The target is a nucleotidyltransferase (a nucleotide binding domain protein) from Bacillota. Its site is a mostly helical surface, where small and nonpolar residues form a patch bordered by charged side chains.

Target sequence: MNIERLREKREAYRKAVLRLKEALDEDSSNPLLYDGVIQRFEFTYELAWKLMKAYLEYEGIAEVSSPRAAFKEAFAAGLIFEGDVWIDMIGDRNLAAHTYNEEMAKEIYGRIKEKYFKQFVAFGARMAEVTK

Starting design, a minibinder of 64 residues: MSIPLDEFERLLRAILRADAEGDEEEARRVLRELLKHVSIEAILSYLEFMGFEPPEAVKEAAAQ

Predicted complex (target, then binder):
Amino acid sequence: MNIERLREKREAYRKAVLRLKEALDEDSSNPLLYDGVIQRFEFTYELAWKLMKAYLEYEGIAEVSSPRAAFKEAFAAGLIFEGDVWIDMIGDRNLAAHTYNEEMAKEIYGRIKEKYFKQFVAFGARMAEVTK
Amino acid sequence: MSIPLDEFERLLRAILRADAEGDEEEARRVLRELLKHVSIEAILSYLEFMGFEPPEAVKEAAAQ
């Protein structure tokens, strides 16, 4: 992995975060919104931990092969600050991968909006800082 | 970062609001508080990631 490929992953991640933001900014009275937000959360989550993996390997800090390992090492490396919230995402990512009813979708949406989105932004800003 | 993300976002939104209202004294006041906890570089990286135009107070602080 070279720095240019790392920056490409960072930019792909940034685009995913901004698309998730667009979905979160839509009128929440539309129940179709929840599925769209959840799909974008799933995609952003995957890009987040893979960007952590790529950075940790590029810097020679760690080799990780799971989201949980990535979050642990990213916290230790100062890439994320509220590691317990990232661990909570694992459960919702698993729920999002399965069929869910509208009430479950609304609950997952709420946690994305109130808890998880700010973590994605903070991680992205940190990655922009450390990969200049 | 030595503050919770909720507090960081609250202070940054206050700076952005003050800047939008033309209240430069309030924007500088809140920025001085935020800078006790985070670097100017961290603030700029956050704004750049989100695609926000830096407030005048932030540009002034970064130029020093």

Nothing here was measured: the structures and the binding outcomes are all predictions.

In the starting model, the binder's third helix laid Phe49 against target Tyr13, Arg14, Val17, Val121, Gly124 and Ala125, with binder Tyr46 and Met50 alongside. Its first helix contributed Leu5 and Asp6 near target Lys118. Each mutant was made from the best design so far, called the parent, and compared with it.

The first mutant combined D6N, E9R and S45F, and it ranked far lower than the parent. Binder Asp6 had formed a salt bridge with target Lys118, which binder Glu9 also grazed, while Ser45 had brushed target Ala125, Glu129 and Lys132. The mutant could not be placed reliably, so its contacts were unknown. Removing negative charge near a lysine may have hurt, but the changes could not be separated.

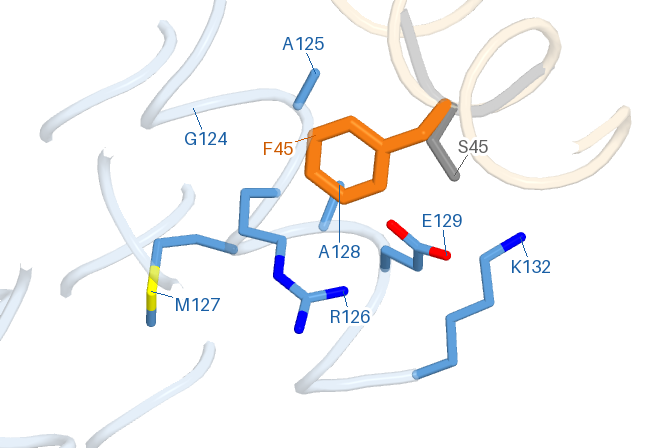
S45F laid onto the parent's pose near target Ala125, Glu129 and Lys132, with the old side chain gray, the new one orange and target residues blue. Dashes in these pictures mark polar contacts in a single prediction; only those that persist from model to model count as bonds in the text.

Together, D6K, Y46F and F49L were predicted to impair binding severely. The first put a positive charge opposite target Lys118, the second took the hydroxyl from a ring resting on target Val121 and Ala125, and the third removed the aromatic ring from the nonpolar patch. No dependable complex emerged to show which mattered most.

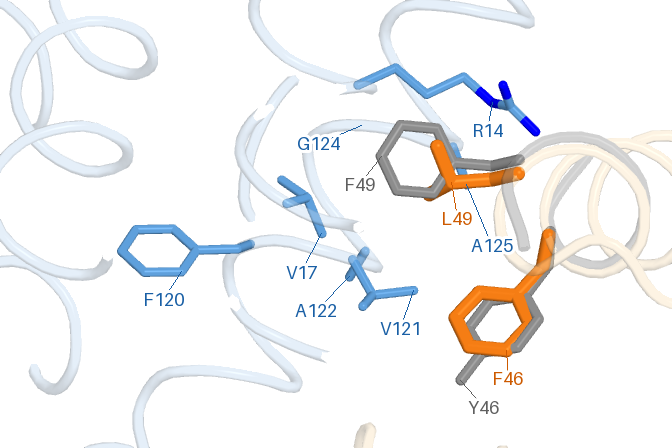
F49L and Y46F on the parent's pose, beside target Val17, Val121 and Ala125.

With L5S, S39T and F49L, the binder was much less likely to bind, by the model, and its position became uncertain. Binder Leu5 had lain against target Glu82, Lys118, Gln119 and Ala122, whereas Ser39, in a loop, had no lasting contact. Lost nonpolar packing at positions 5 and 49 therefore seemed the likelier cause.

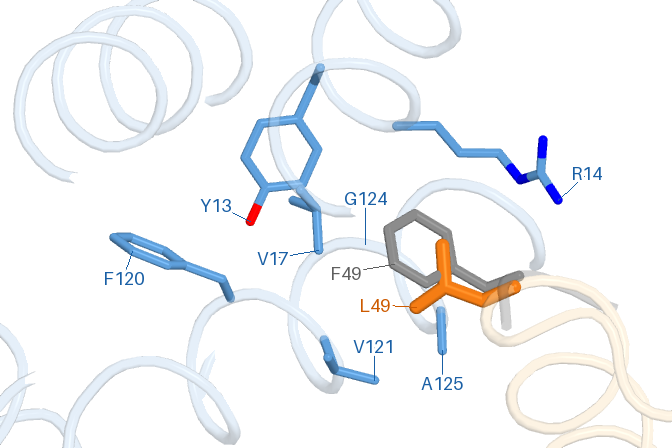
F49L on the parent's pose, among target Tyr13, Arg14, Val17 and Val121.

The mutant carrying L5R, E48W and G51E ranked far lower. It put a charge in place of the packed leucine, gave up the salt bridge from binder Glu48 to target Lys132, and replaced a loop glycine near target Arg14. Any of these could have accounted for the lack of a well-defined complex.

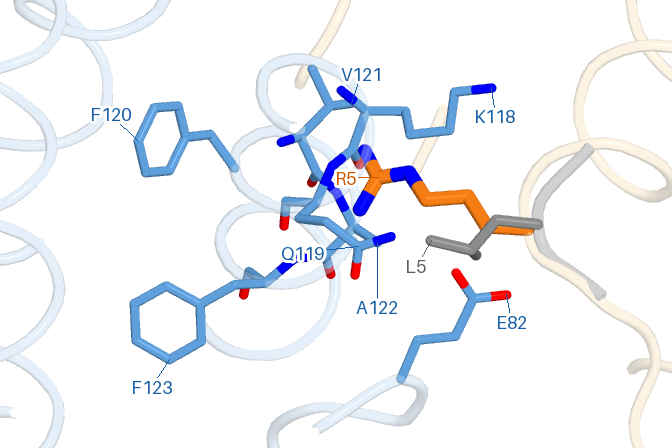
L5R on the parent's pose, near target Glu82, Lys118 and Ala122.

L5G, D6T and A42G were predicted to impair binding greatly, leaving no clear binding mode. The binder lost both the Leu5 side chain and the charge that paired with target Lys118. Its Ala42 had only skimmed target Glu129, but glycine tends to destabilize helices, so the fold may have suffered too.

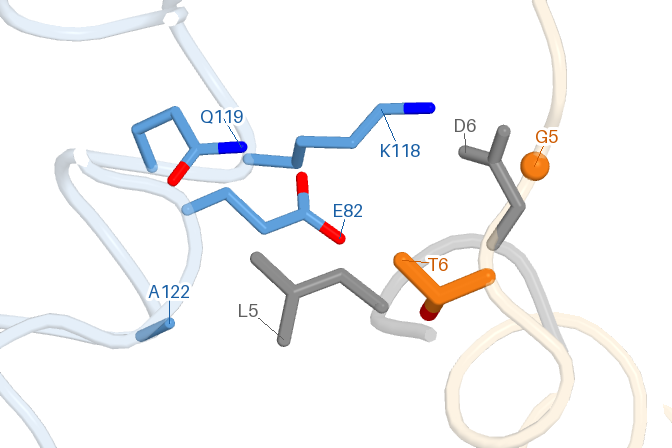
L5G and D6T on the parent's pose, facing target Lys118, Gln119 and Ala122.

The single change M50W ranked far below the parent. Binder Met50 had fitted against target Lys21 and Val121, and the tryptophan mutant had no trustworthy placement. Methionine is slender and flexible, and a rigid double ring was perhaps hard to accommodate in the same space.

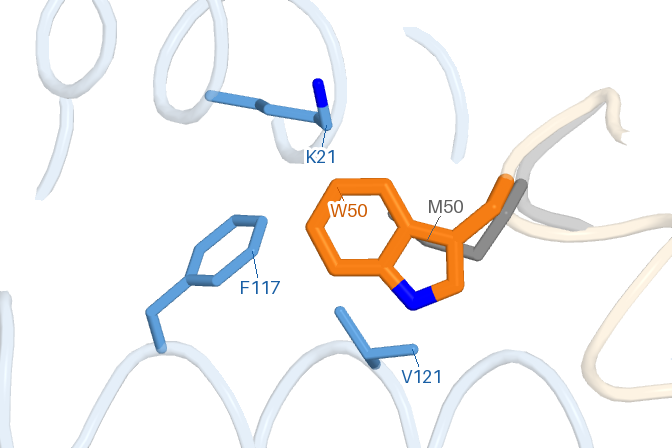
M50W on the parent's pose, with target Lys21, Phe117 and Val121.

F49V alone made binding much less likely, by the model. Target Gly124 and Ala125 have little side-chain bulk, leaving room for the ring of binder Phe49. A short, branched valine probably could not fill that room, although the model gave no firm structure to confirm it.

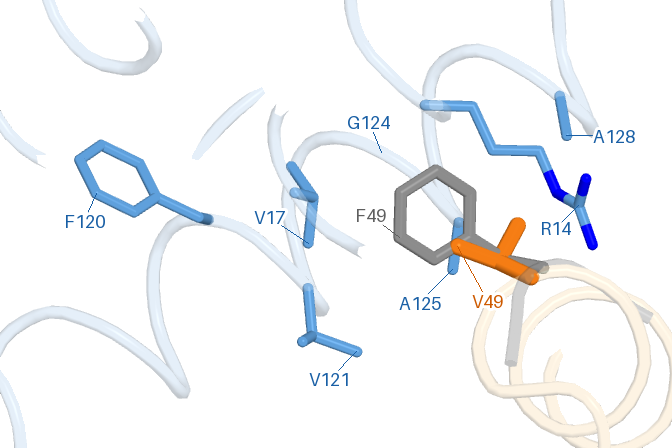
F49V on the parent's pose, opposite target Val17, Gly124 and Ala125.

Next came P4W, E9Q and F49I, which together ranked far lower. Binder Pro4 and Glu9 had made only glancing contact with target Glu82 and Lys118, respectively. The new contacts were unresolved, but suspicion fell mainly on the loss of the much more engaged Phe49 ring.

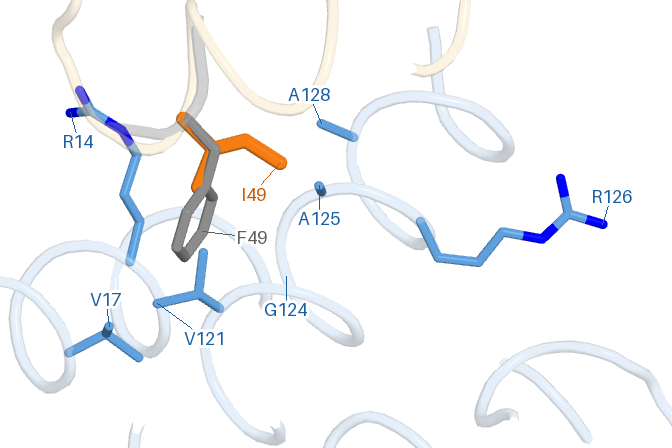
F49I on the parent's pose, near target Arg14, Val121 and Gly124.

L5F was predicted to improve binding, and this mutant became the parent. Binder Phe5 kept the leucine's contacts with target Lys118 and Ala122 and reached Val121, while those with Gln119 and Glu82, including a backbone hydrogen bond to the latter, disappeared. Elsewhere, binder Ser45 settled against target Ala128 and Glu129. The broader ring plausibly suited the nonpolar surface formed by valine, alanine and the hydrocarbon stem of lysine.

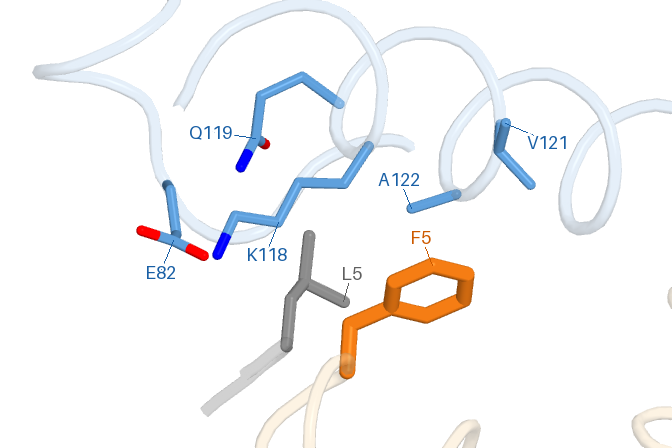
L5F with target Glu82, Lys118, Gln119, Val121 and Ala122.

On the Phe5 parent, S2D, F49I and M50H ranked far lower. Binder Ser2 had no persistent partner, so the damage more probably came from the third helix, where the ring left the patch and a more polar histidine replaced the methionine beside target Lys21 and Val121. The model could not settle on a complex.

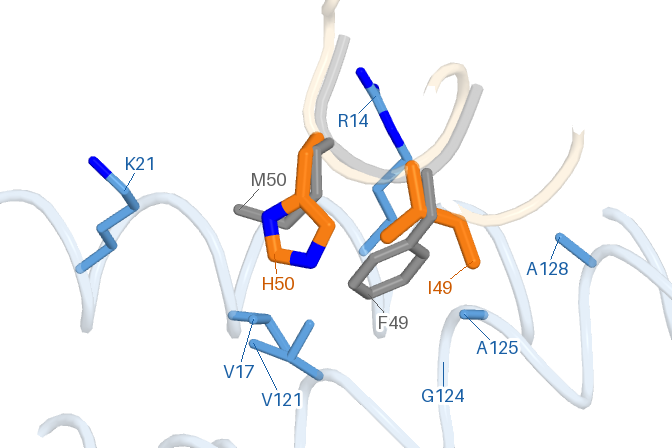
F49I and M50H on the parent's pose, beside target Val17, Lys21 and Val121.

A mutant with E9Q, E48D and F49R was far less likely to bind, by the model, and lacked a reliable orientation. In this parent, binder Glu9 only brushed target Val121, and Glu48 only brushed target Arg14. Arginine at position 49 was the main suspect, since burying a charge against nonpolar residues is costly.

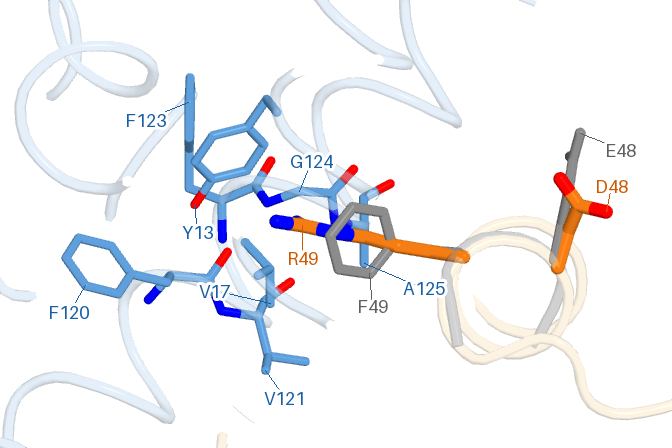
F49R and E48D on the parent's pose, near target Tyr13, Val17 and Val121.

E9K by itself was predicted to impair binding sharply. The faint contact between binder Glu9 and target Val121 did not explain so large an effect, and the mutant's own contacts were uncertain. Repulsion from nearby target Lys118 was one possibility.

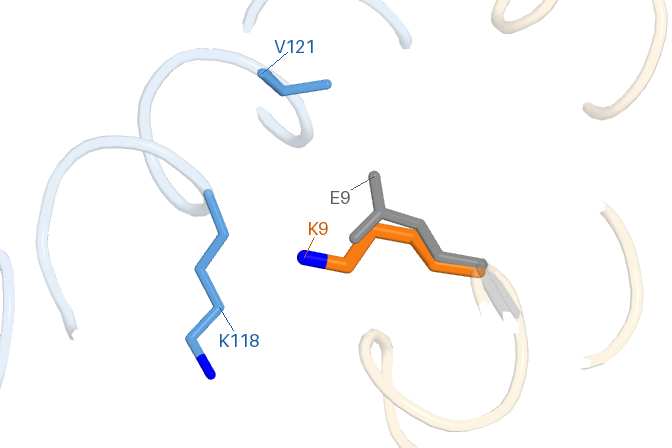
E9K on the parent's pose, with target Lys118 and Val121.

Tried alone, S45F ranked far lower and gave no convincing complex. The small binder Ser45 had sat close against target Ala128 and Glu129. With Phe49 already occupying the neighboring patch, another ring may have had nowhere to go.

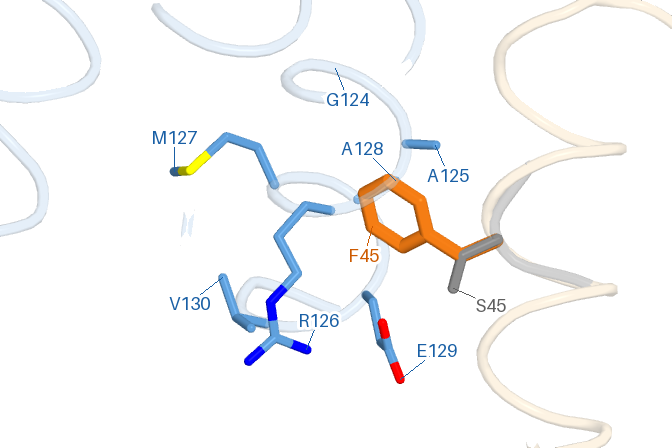
S45F on the parent's pose, beside target Ala125, Ala128 and Glu129.

By the model, M50H alone left the binder much less likely to bind. Histidine is more rigid and more polar than methionine, and in the parent's arrangement it presumably could not reproduce the packing against target Lys21 and Val121. Where it actually lay remained undetermined.

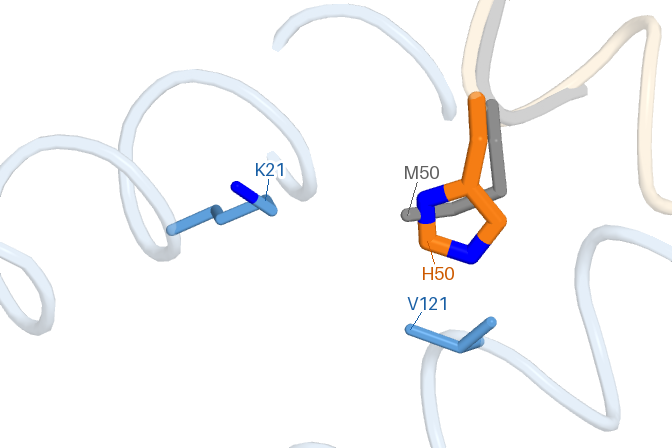
M50H on the parent's pose, with target Lys21 and Val121.

F49I, now made on its own, was predicted to impair binding heavily, with no secure placement on the target. Isoleucine preserved the hydrophobic character of binder Phe49 but not its size or flat face. As with valine, the result suggested that the patch around target Gly124 needed a ring.

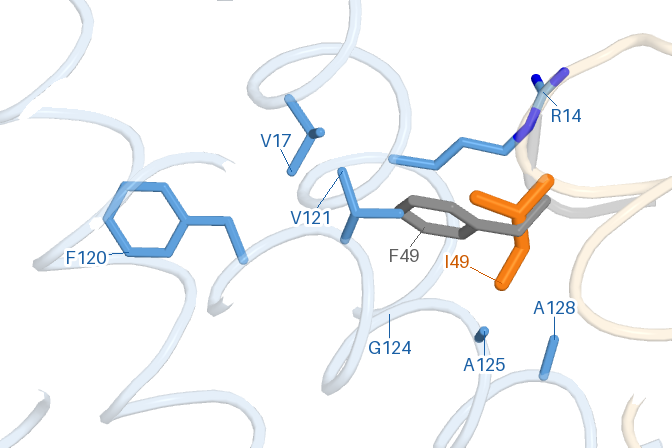
F49I on the parent's pose, facing target Val17, Val121, Gly124 and Ala125.

The F5Y mutant ranked far lower than the parent. Binder Phe5 had rested on target Lys118, Val121 and Ala122, and tyrosine added only a hydroxyl to that ring. The polar group may have lacked room or a hydrogen-bonding partner, but the modelled complex was too uncertain to tell.

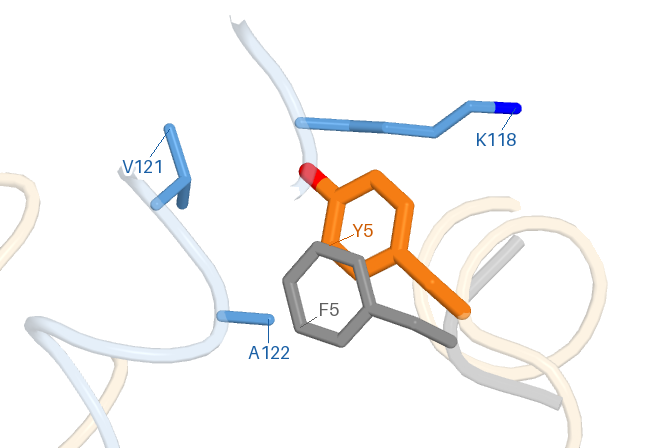
F5Y on the parent's pose, with target Lys118, Val121 and Ala122.

S45F, F49I and M50H were then combined, and this mutant ranked far higher, becoming the parent. The binder shifted on the target. Its Phe45 now lay on target Arg14, Val121, Gly124 and Ala125, much of the surface Phe49 had covered. Binder Ile49 moved along to target Val17, Leu18 and Lys21, and His50 retained the methionine's contact with Lys21 but not with Val121. Binder Met1 and Ser39 gained hydrogen bonds to target Glu129, while Tyr46 lost its packing against target Ala125 and Asp6 its packing against target Lys118, though that salt bridge remained.

Each of these changes had ranked far lower alone on the same parent, so the gain belonged to the combination. A reasonable reading was that F49I vacated the patch and S45F supplied a replacement ring from one helical turn away. That also fitted the earlier mutant that had F49I and M50H without Phe45. Whether His50 helped or was merely tolerated was not isolated.

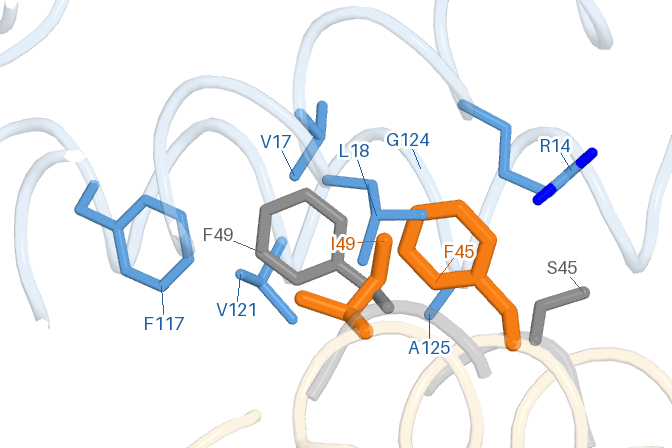
F49I and S45F, with the old binder laid onto the new pose, among target Arg14, Val17, Leu18, Val121, Gly124 and Ala125.

On this parent, F45Y was predicted to impair binding greatly. Binder Tyr45 still covered target Arg14, Val121, Gly124 and Ala125, but binder Ile49 no longer reached target Lys21. Contacts so similar did not fully explain the drop. Burying a hydroxyl in the largely nonpolar patch may have been costly.

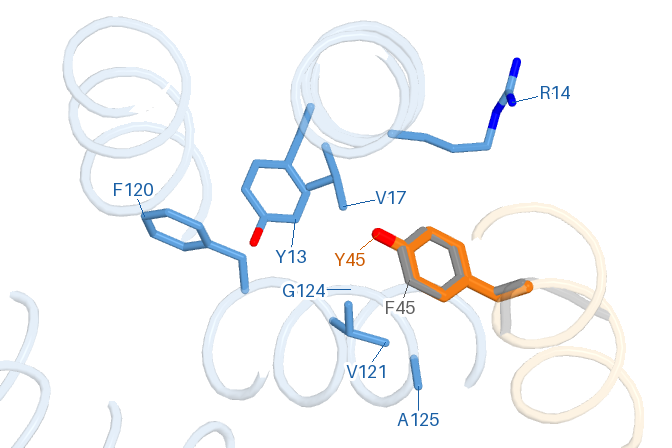
F45Y with target Arg14, Val121, Gly124 and Ala125.

The best design overall carried L5F, S45F, F49I and M50H. It ranked far higher than the start, and its interface was predicted with confidence.

Final design: MSIPFDEFERLLRAILRADAEGDEEEARRVLRELLKHVSIEAILFYLEIHGFEPPEAVKEAAAQ

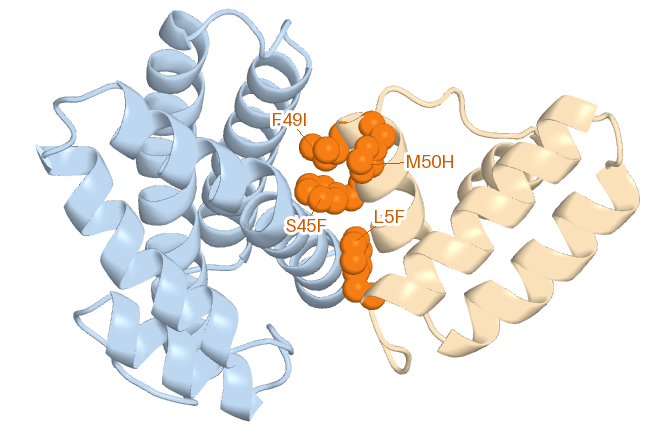
The whole final complex, with the target pale blue, the binder pale orange and the side chains that differ from the start as orange spheres.

Against this target, the predictions favored one phenylalanine ring on the patch at target Val121, Gly124 and Ala125, best supplied from binder position 45. That arrangement came as a set, with a nonpolar isoleucine at 49 against target Val17 and Leu18 and a histidine at 50 beside target Lys21. They also favored a second phenylalanine at position 5, on target Lys118, Val121 and Ala122. Around this core, the final model paired acidic binder Asp6 and Glu48 with target Lys118 and Arg14, respectively, and binder Ser39 with target Glu129. The changes to avoid, by the model, were tyrosine in place of either phenylalanine, a positive charge at position 9, tryptophan at 50 in the starting arrangement, and any that left the central patch without a ring or put rings at both 45 and 49.